# Antibody Fv mutants against a Paraglaciecola DUF2835 domain-containing protein

Target sequence: MQTLYFRLALSYERCEPLYLTSTQNVIVLADNGKRVQLPAKNLRPFIQHNGIHGRFRLIITDTNKISSLEKIV

Starting Fv: VH: QVQLVQSGAEVKKPGSSVKVSCKASGGTFKYYAVGWVRQAPGQGLEWVGSVLPYFGRANYARKFQGRVTITADKSSNIAYMELTSLRFEDTAVYYCARGEFSNTPTGRSSLGRFLAVWGQGTTVTVSS VL: QSALTQPPSASGSPGQSVTISCTGTYNDDDDYNGVSWYQQHAGKVPKLMIFEVSKRPSGVPDRFSGSKSGNTASLTVSGLQAEDEADYYCSSFDWSFLRAVFGGGTKLTVL

The site spans a helical patch (Y12, E13, E16, Y19, then loop residue L20), a second stretch running from R44 to H49, and a strand around E70. Binder residues are labelled heavy or light, and unlabelled residues belong to the target. Numbering is sequential along each chain.

All structures and outcomes here are computed, not measured. Each mutant is made from and compared with the incumbent, the best design so far.

## Heavy F101Q and L111R

Both positions lie in CDR-H3. Heavy F101 rests against I47, Q48 and H49, and heavy L111 against P45. With both mutations, the complex is predicted to be more stable, and the mutant becomes the incumbent.

Heavy Q101 hydrogen-bonds to the P45 backbone. Heavy R111 lies along P45 and F46 and bonds to the L69 backbone. Long polar side chains seem to suit this exposed main chain, though the credit cannot be divided.

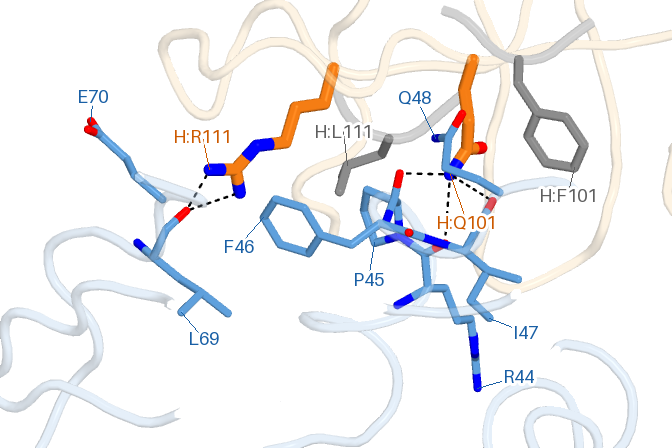
Heavy F101Q and L111R near target P45, F46 and L69, with old side chains gray, new ones orange and target residues blue. Here and below, any dashes link polar atoms that lie close in one sampled model; some don't hold up in repeat predictions, and the text doesn't count them.

## Heavy Y31I and light D31P

Heavy Y31, in CDR-H1, contacts Y12, E13 and H49 and hydrogen-bonds to E13. Light D31 has no steady contact. The computed verdict is a loss.

Heavy I31 touches Y12, Q48 and H49 but leaves E13. The pose shifts, and heavy Q101 loses its bond to P45. Isoleucine may substitute poorly for the ring, or the proline may distort CDR-L1.

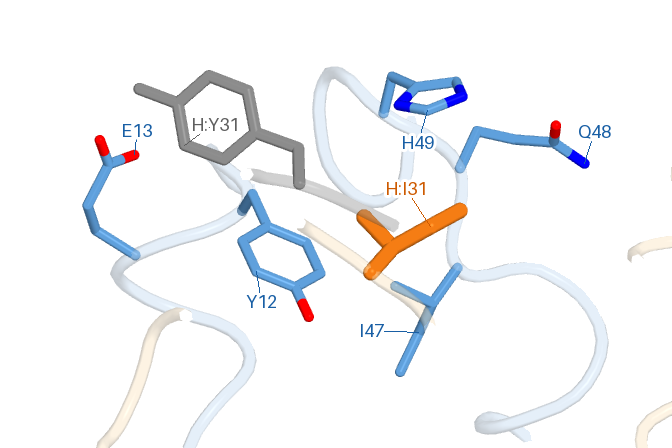
Heavy Y31I beside target Y12, E13, Q48 and H49.

## Heavy Y31D and R57K

Heavy Y31, between Y12, E13 and H49, becomes aspartate. Heavy R57, on L20 in CDR-H2, becomes lysine. As a binder, this mutant is predicted to be inferior to the incumbent.

Heavy D31 keeps Y12 and H49 but loses E13, and heavy K57 moves onto Y19. A small acid near E13 plausibly brings less surface and some repulsion.

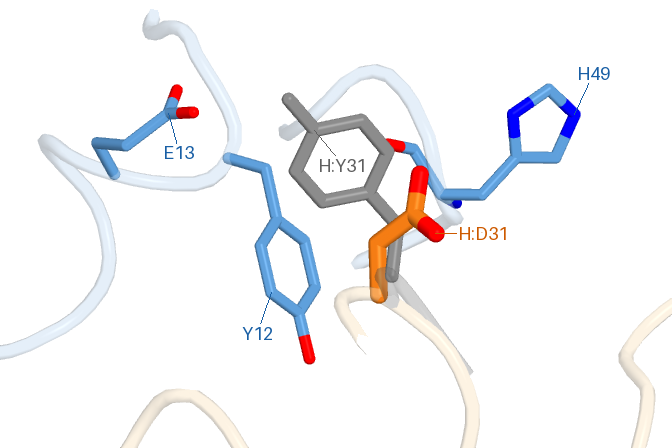
Heavy Y31D with target Y12, E13 and H49.

## Heavy F55N and N103L

Heavy F55, in CDR-H2, covers Y12, E13, E16 and Y19, while heavy N103 meets Q48. With these mutations, the modelled Fv appears to bind far less tightly.

No reliable pose emerges. Removing a ring that spans the helical patch is a likely cause, but the leucine may contribute.

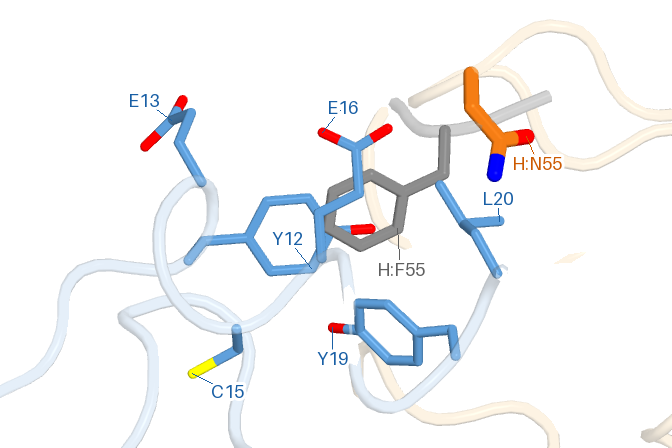
Heavy F55N facing target Y12, E13, E16 and Y19.

## Heavy Y31V and Y54K

Both tyrosines lean on Y12 and E13, and heavy Y31 also reaches H49. Under these mutations, predicted binding is much worse.

The mutant cannot be placed with confidence. Y12 probably needs aromatic neighbours more than E13 needs a positive partner.

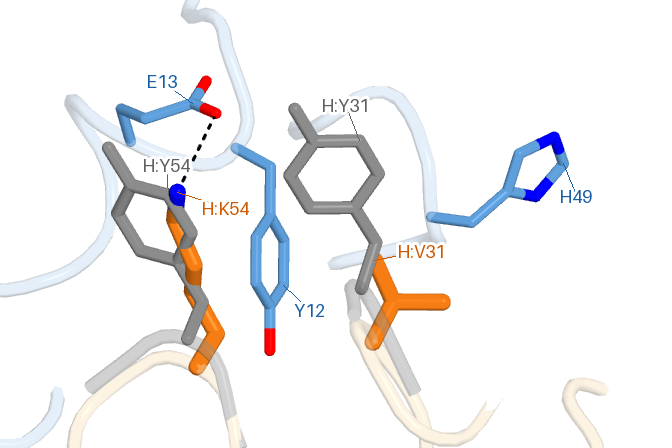
Heavy Y31V and Y54K near target Y12, E13 and H49.

## Heavy R57K and light W95F

Heavy R57 touches L20, and light W95, in CDR-L3, lies against R44 and P45. Assuming both mutations, the complex is expected to be about as stable as before, so the incumbent stays.

Heavy K57 rests on Y19 and bonds to its backbone. Light F95 touches I47 and bonds to Y19 through its own backbone. Both conservative swaps seem tolerated, which points to heavy Y31D as the costly partner of heavy R57K earlier.

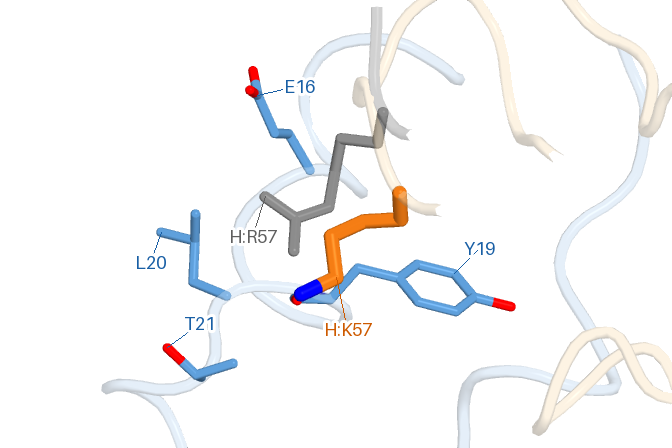
Heavy R57K beside target E16, Y19 and L20.

## Heavy G99L and light S96D

Heavy G99 has no steady contact, and light S96 only grazes K41 and R44. The computed verdict is a large gain, and this mutant takes over as incumbent.

Light D96 settles against K41 and bonds to R44 through its backbone. Heavy R111 gains a salt bridge with E70, and heavy P105 meets F46. An acid should suit the two basic target residues. Heavy L99 stays off the target but may help by shaping CDR-H3.

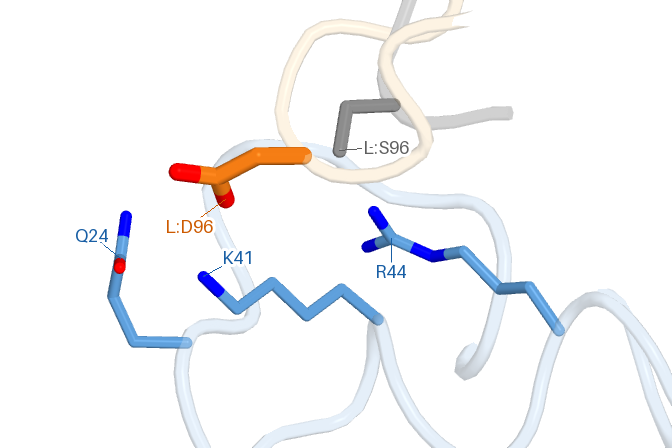
Light S96D next to target K41 and R44.

## Heavy Q101L and N103E, light D96S and A100F

Heavy Q101 now bonds to the backbone of P45 and I47, and heavy N103 brushes Q48. Light D96 contacts K41 and R44, while light A100 has no steady contact. For binding, the mutant is predicted to be far inferior to the incumbent.

Heavy L101 lies on Q48 and H49, without the hydrogen bonds. Light S96 lets go of K41, and the E70 salt bridge disappears. These lost polar contacts probably add up.

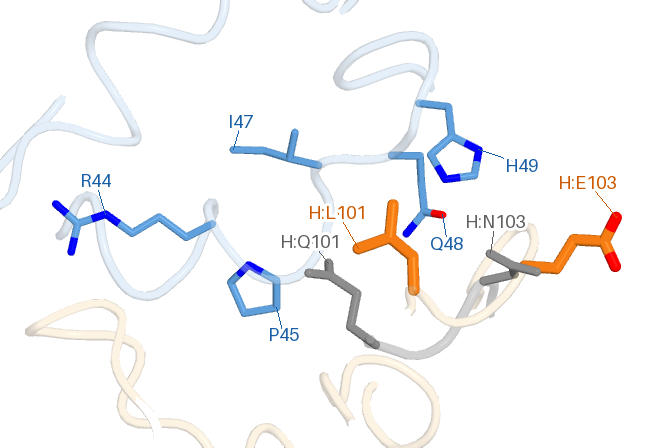
Heavy Q101L and N103E near target P45, I47, Q48 and H49.

## Heavy Y31V, F55L and R111K, light D30E

Heavy Y31 touches Y12 and H49, and heavy F55 covers the helical patch. Heavy R111 engages P45, F46, L69 and E70. Light D30 has no steady contact. With these mutations, the Fv is expected to bind much less tightly.

There is no dependable pose. The changes look mild, but losing two rings and the arginine together may be too much.

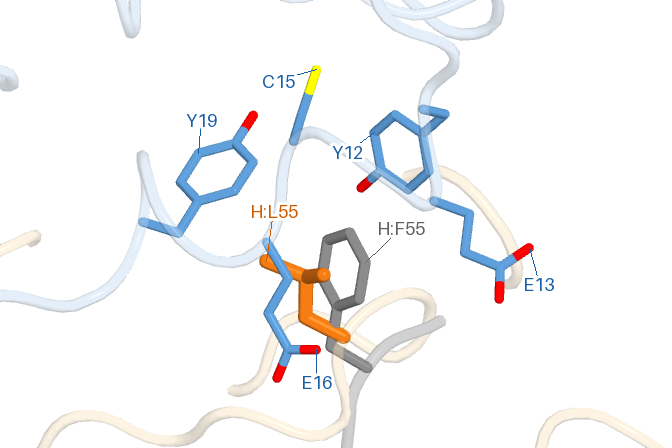
Heavy F55L, laid onto the incumbent's pose, with target Y12, E13, E16 and Y19.

## Heavy G107S and R111K, light Y32R and L98V

Heavy G107 skims E70, the salt-bridge partner of heavy R111. Light Y32 grazes S68 and L69, and light L98 rests on Y19 and T21. Under this set, modelled binding is far worse.

The pose shifts. Heavy K111 keeps only P45, and the other three new residues hold no steady contact. Positive charge alone seems insufficient at heavy 111, although no mutation is isolated.

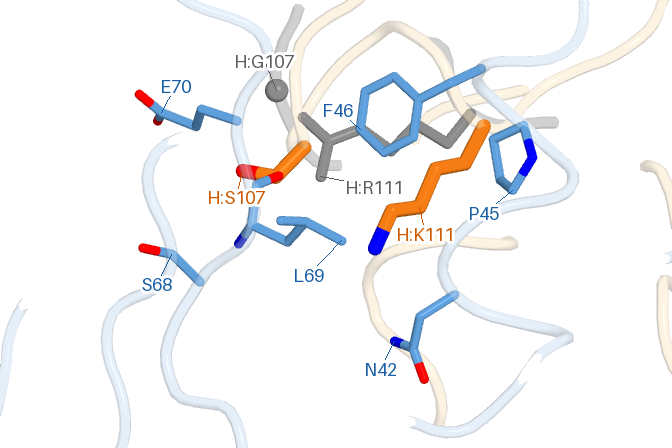
Heavy R111K and G107S near target P45, F46, L69 and E70.

## Heavy F29L and N103P

Heavy F29, in CDR-H1, has no steady target contact, and heavy N103 only brushes Q48. Given both mutations, the complex is predicted to be much less stable.

Neither position changes its contacts, so these do not explain the result. Elsewhere, the E70 salt bridge, heavy P105 on F46 and light D96 on K41 are lost, perhaps through altered loop shape.

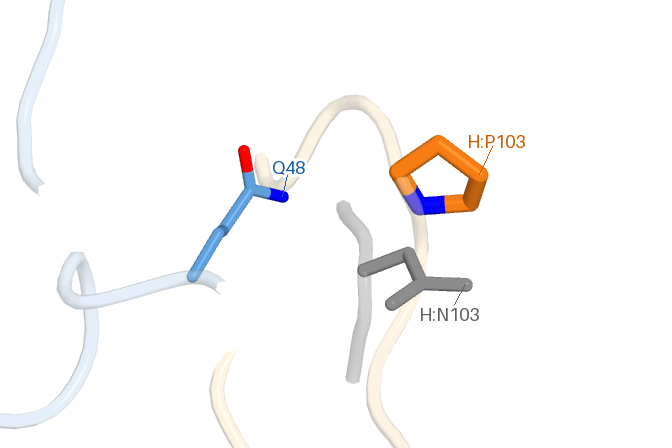
Heavy N103P beside target Q48.

## Heavy A33Q, R57V and T106S, light F97K

In this incumbent, heavy R57 forms a salt bridge with E16 and touches L20. Heavy A33 has no steady contact, heavy T106 skims E70, and light F97 grazes T21. The computed verdict is a gain, making this the new incumbent.

Heavy V57 keeps L20, a natural hydrophobic partner, and heavy R113 gains a hydrogen bond to Y19. The E16 salt bridge appears dispensable. The other three positions keep their slight or absent contacts, so the source of the gain is unclear.

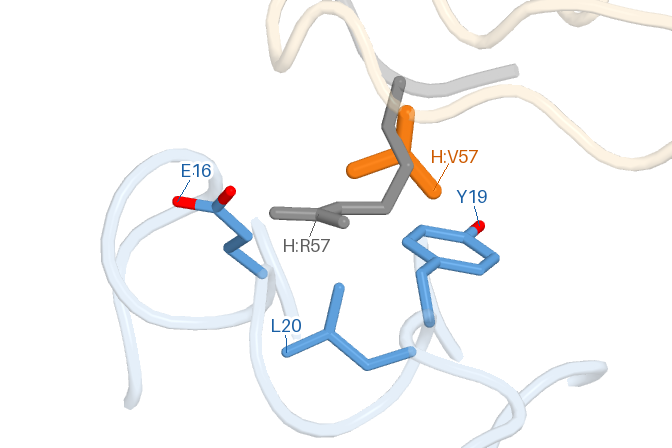
Heavy R57V with target E16, Y19 and L20.

## Heavy Q101F and R113F, light W95F and R99T

Heavy Q101 bonds to the P45 and I47 backbone, and heavy R113 to Y19. Light W95 contacts R44 and P45, while light R99 has no steady contact. The predictions place this mutant far below the incumbent for binding.

Heavy F101 only grazes I47 and Q48, heavy F113 leaves the target, and the E70 salt bridge goes. Light F95 retains the tryptophan's contacts, so the lost heavy-chain hydrogen bonds are the likelier cause.

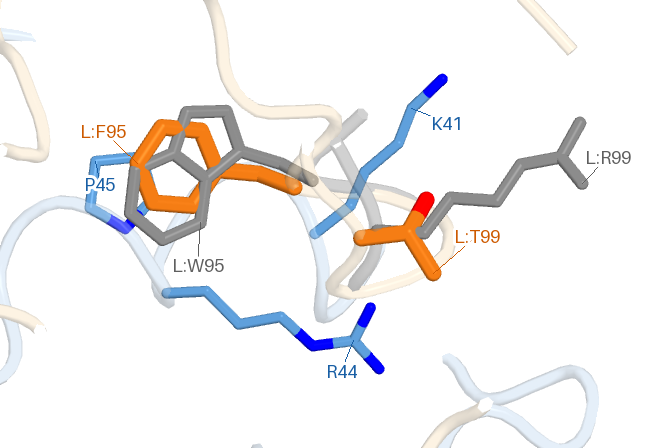
Light W95F and R99T near target K41, R44 and P45.

## Heavy Q101F and P105Y

Heavy Q101, bonded to the target backbone, reverts to phenylalanine, and heavy P105, on F46, becomes tyrosine. With this pair, the modelled Fv appears to bind less tightly.

Heavy F101 returns to I47, Q48 and H49. Heavy Y105 leaves F46 and just reaches K71 and V73. Packing at heavy 101 again seems a poor trade for hydrogen bonds, though losing the proline may also matter.

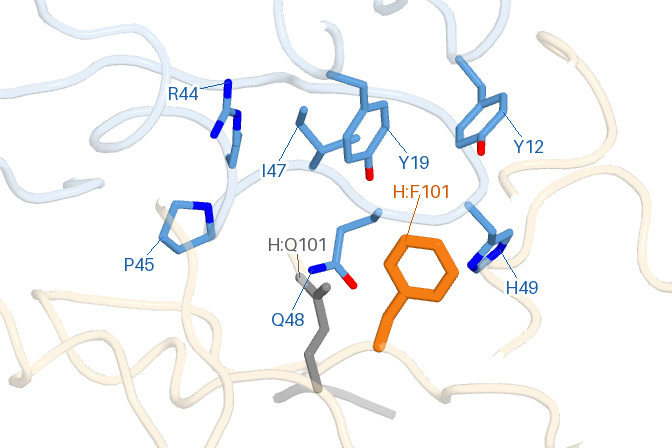
Heavy Q101F beside target P45, I47, Q48 and H49.

## Heavy Y31T, F55K, V57L and R111I

Heavy Y31 touches Y12 and H49, heavy F55 covers the helical patch, and heavy V57 meets L20. Heavy R111 stretches from P45 to E70. Under these mutations, predicted binding is much worse.

Heavy T31 adds hydrogen bonds to H49, and heavy L57 keeps L20. However, heavy K55 holds only E16 and heavy I111 only P45. Those two losses probably dominate.

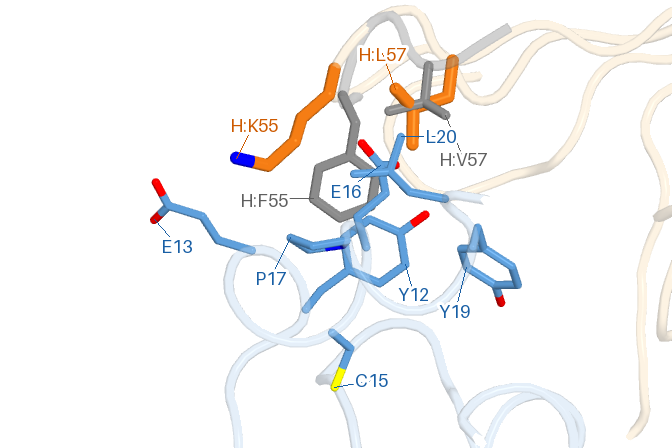
Heavy F55K and V57L near target Y12, E16, Y19 and L20.

## Best design

The best design carries heavy A33Q, R57V, G99L, F101Q, T106S and L111R, with light S96D and F97K. It is predicted to bind far better than the starting Fv, with a confidently modelled interface.

Final Fv: VH: QVQLVQSGAEVKKPGSSVKVSCKASGGTFKYYQVGWVRQAPGQGLEWVGSVLPYFGVANYARKFQGRVTITADKSSNIAYMELTSLRFEDTAVYYCARLEQSNTPSGRSSRGRFLAVWGQGTTVTVSS VL: QSALTQPPSASGSPGQSVTISCTGTYNDDDDYNGVSWYQQHAGKVPKLMIFEVSKRPSGVPDRFSGSKSGNTASLTVSGLQAEDEADYYCSSFDWDKLRAVFGGGTKLTVL

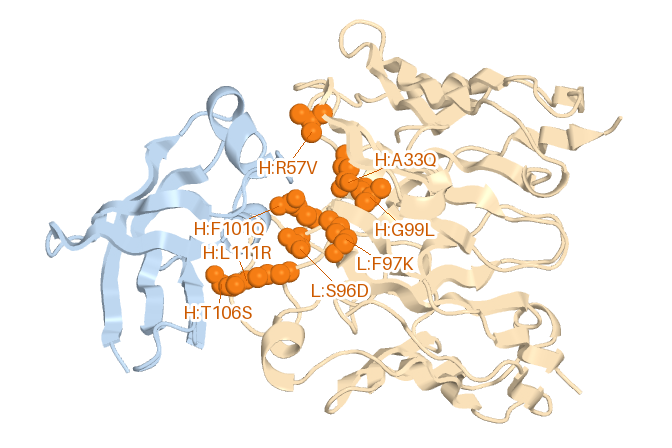
The whole final complex, with the target pale blue, the binder pale orange and side chains that differ from the start as orange spheres.

## What the target wants

Every mutant combines mutations, so preferences at single positions are inferred. The predictions favor aromatic rings at heavy 31, 54 and 55, around Y12 and the helical patch. They favor glutamine at heavy 101 for the P45 and I47 backbone, and arginine at heavy 111 to cross P45 and F46 and reach L69 and E70. An acid suits light 96 beside K41 and R44. Heavy R113 and light L98 against Y19, and heavy P105 on F46, also look worth keeping. Heavy 57 seems more permissive, and light 95 can accept either tryptophan or phenylalanine.

The predictions disfavor non-aromatic replacements for the three heavy-chain rings, hydrophobic residues at heavy 101, and lysine or isoleucine at heavy 111. Heavy N103 also deserves caution: it makes little contact, yet every mutant that changes it is predicted to bind far worse.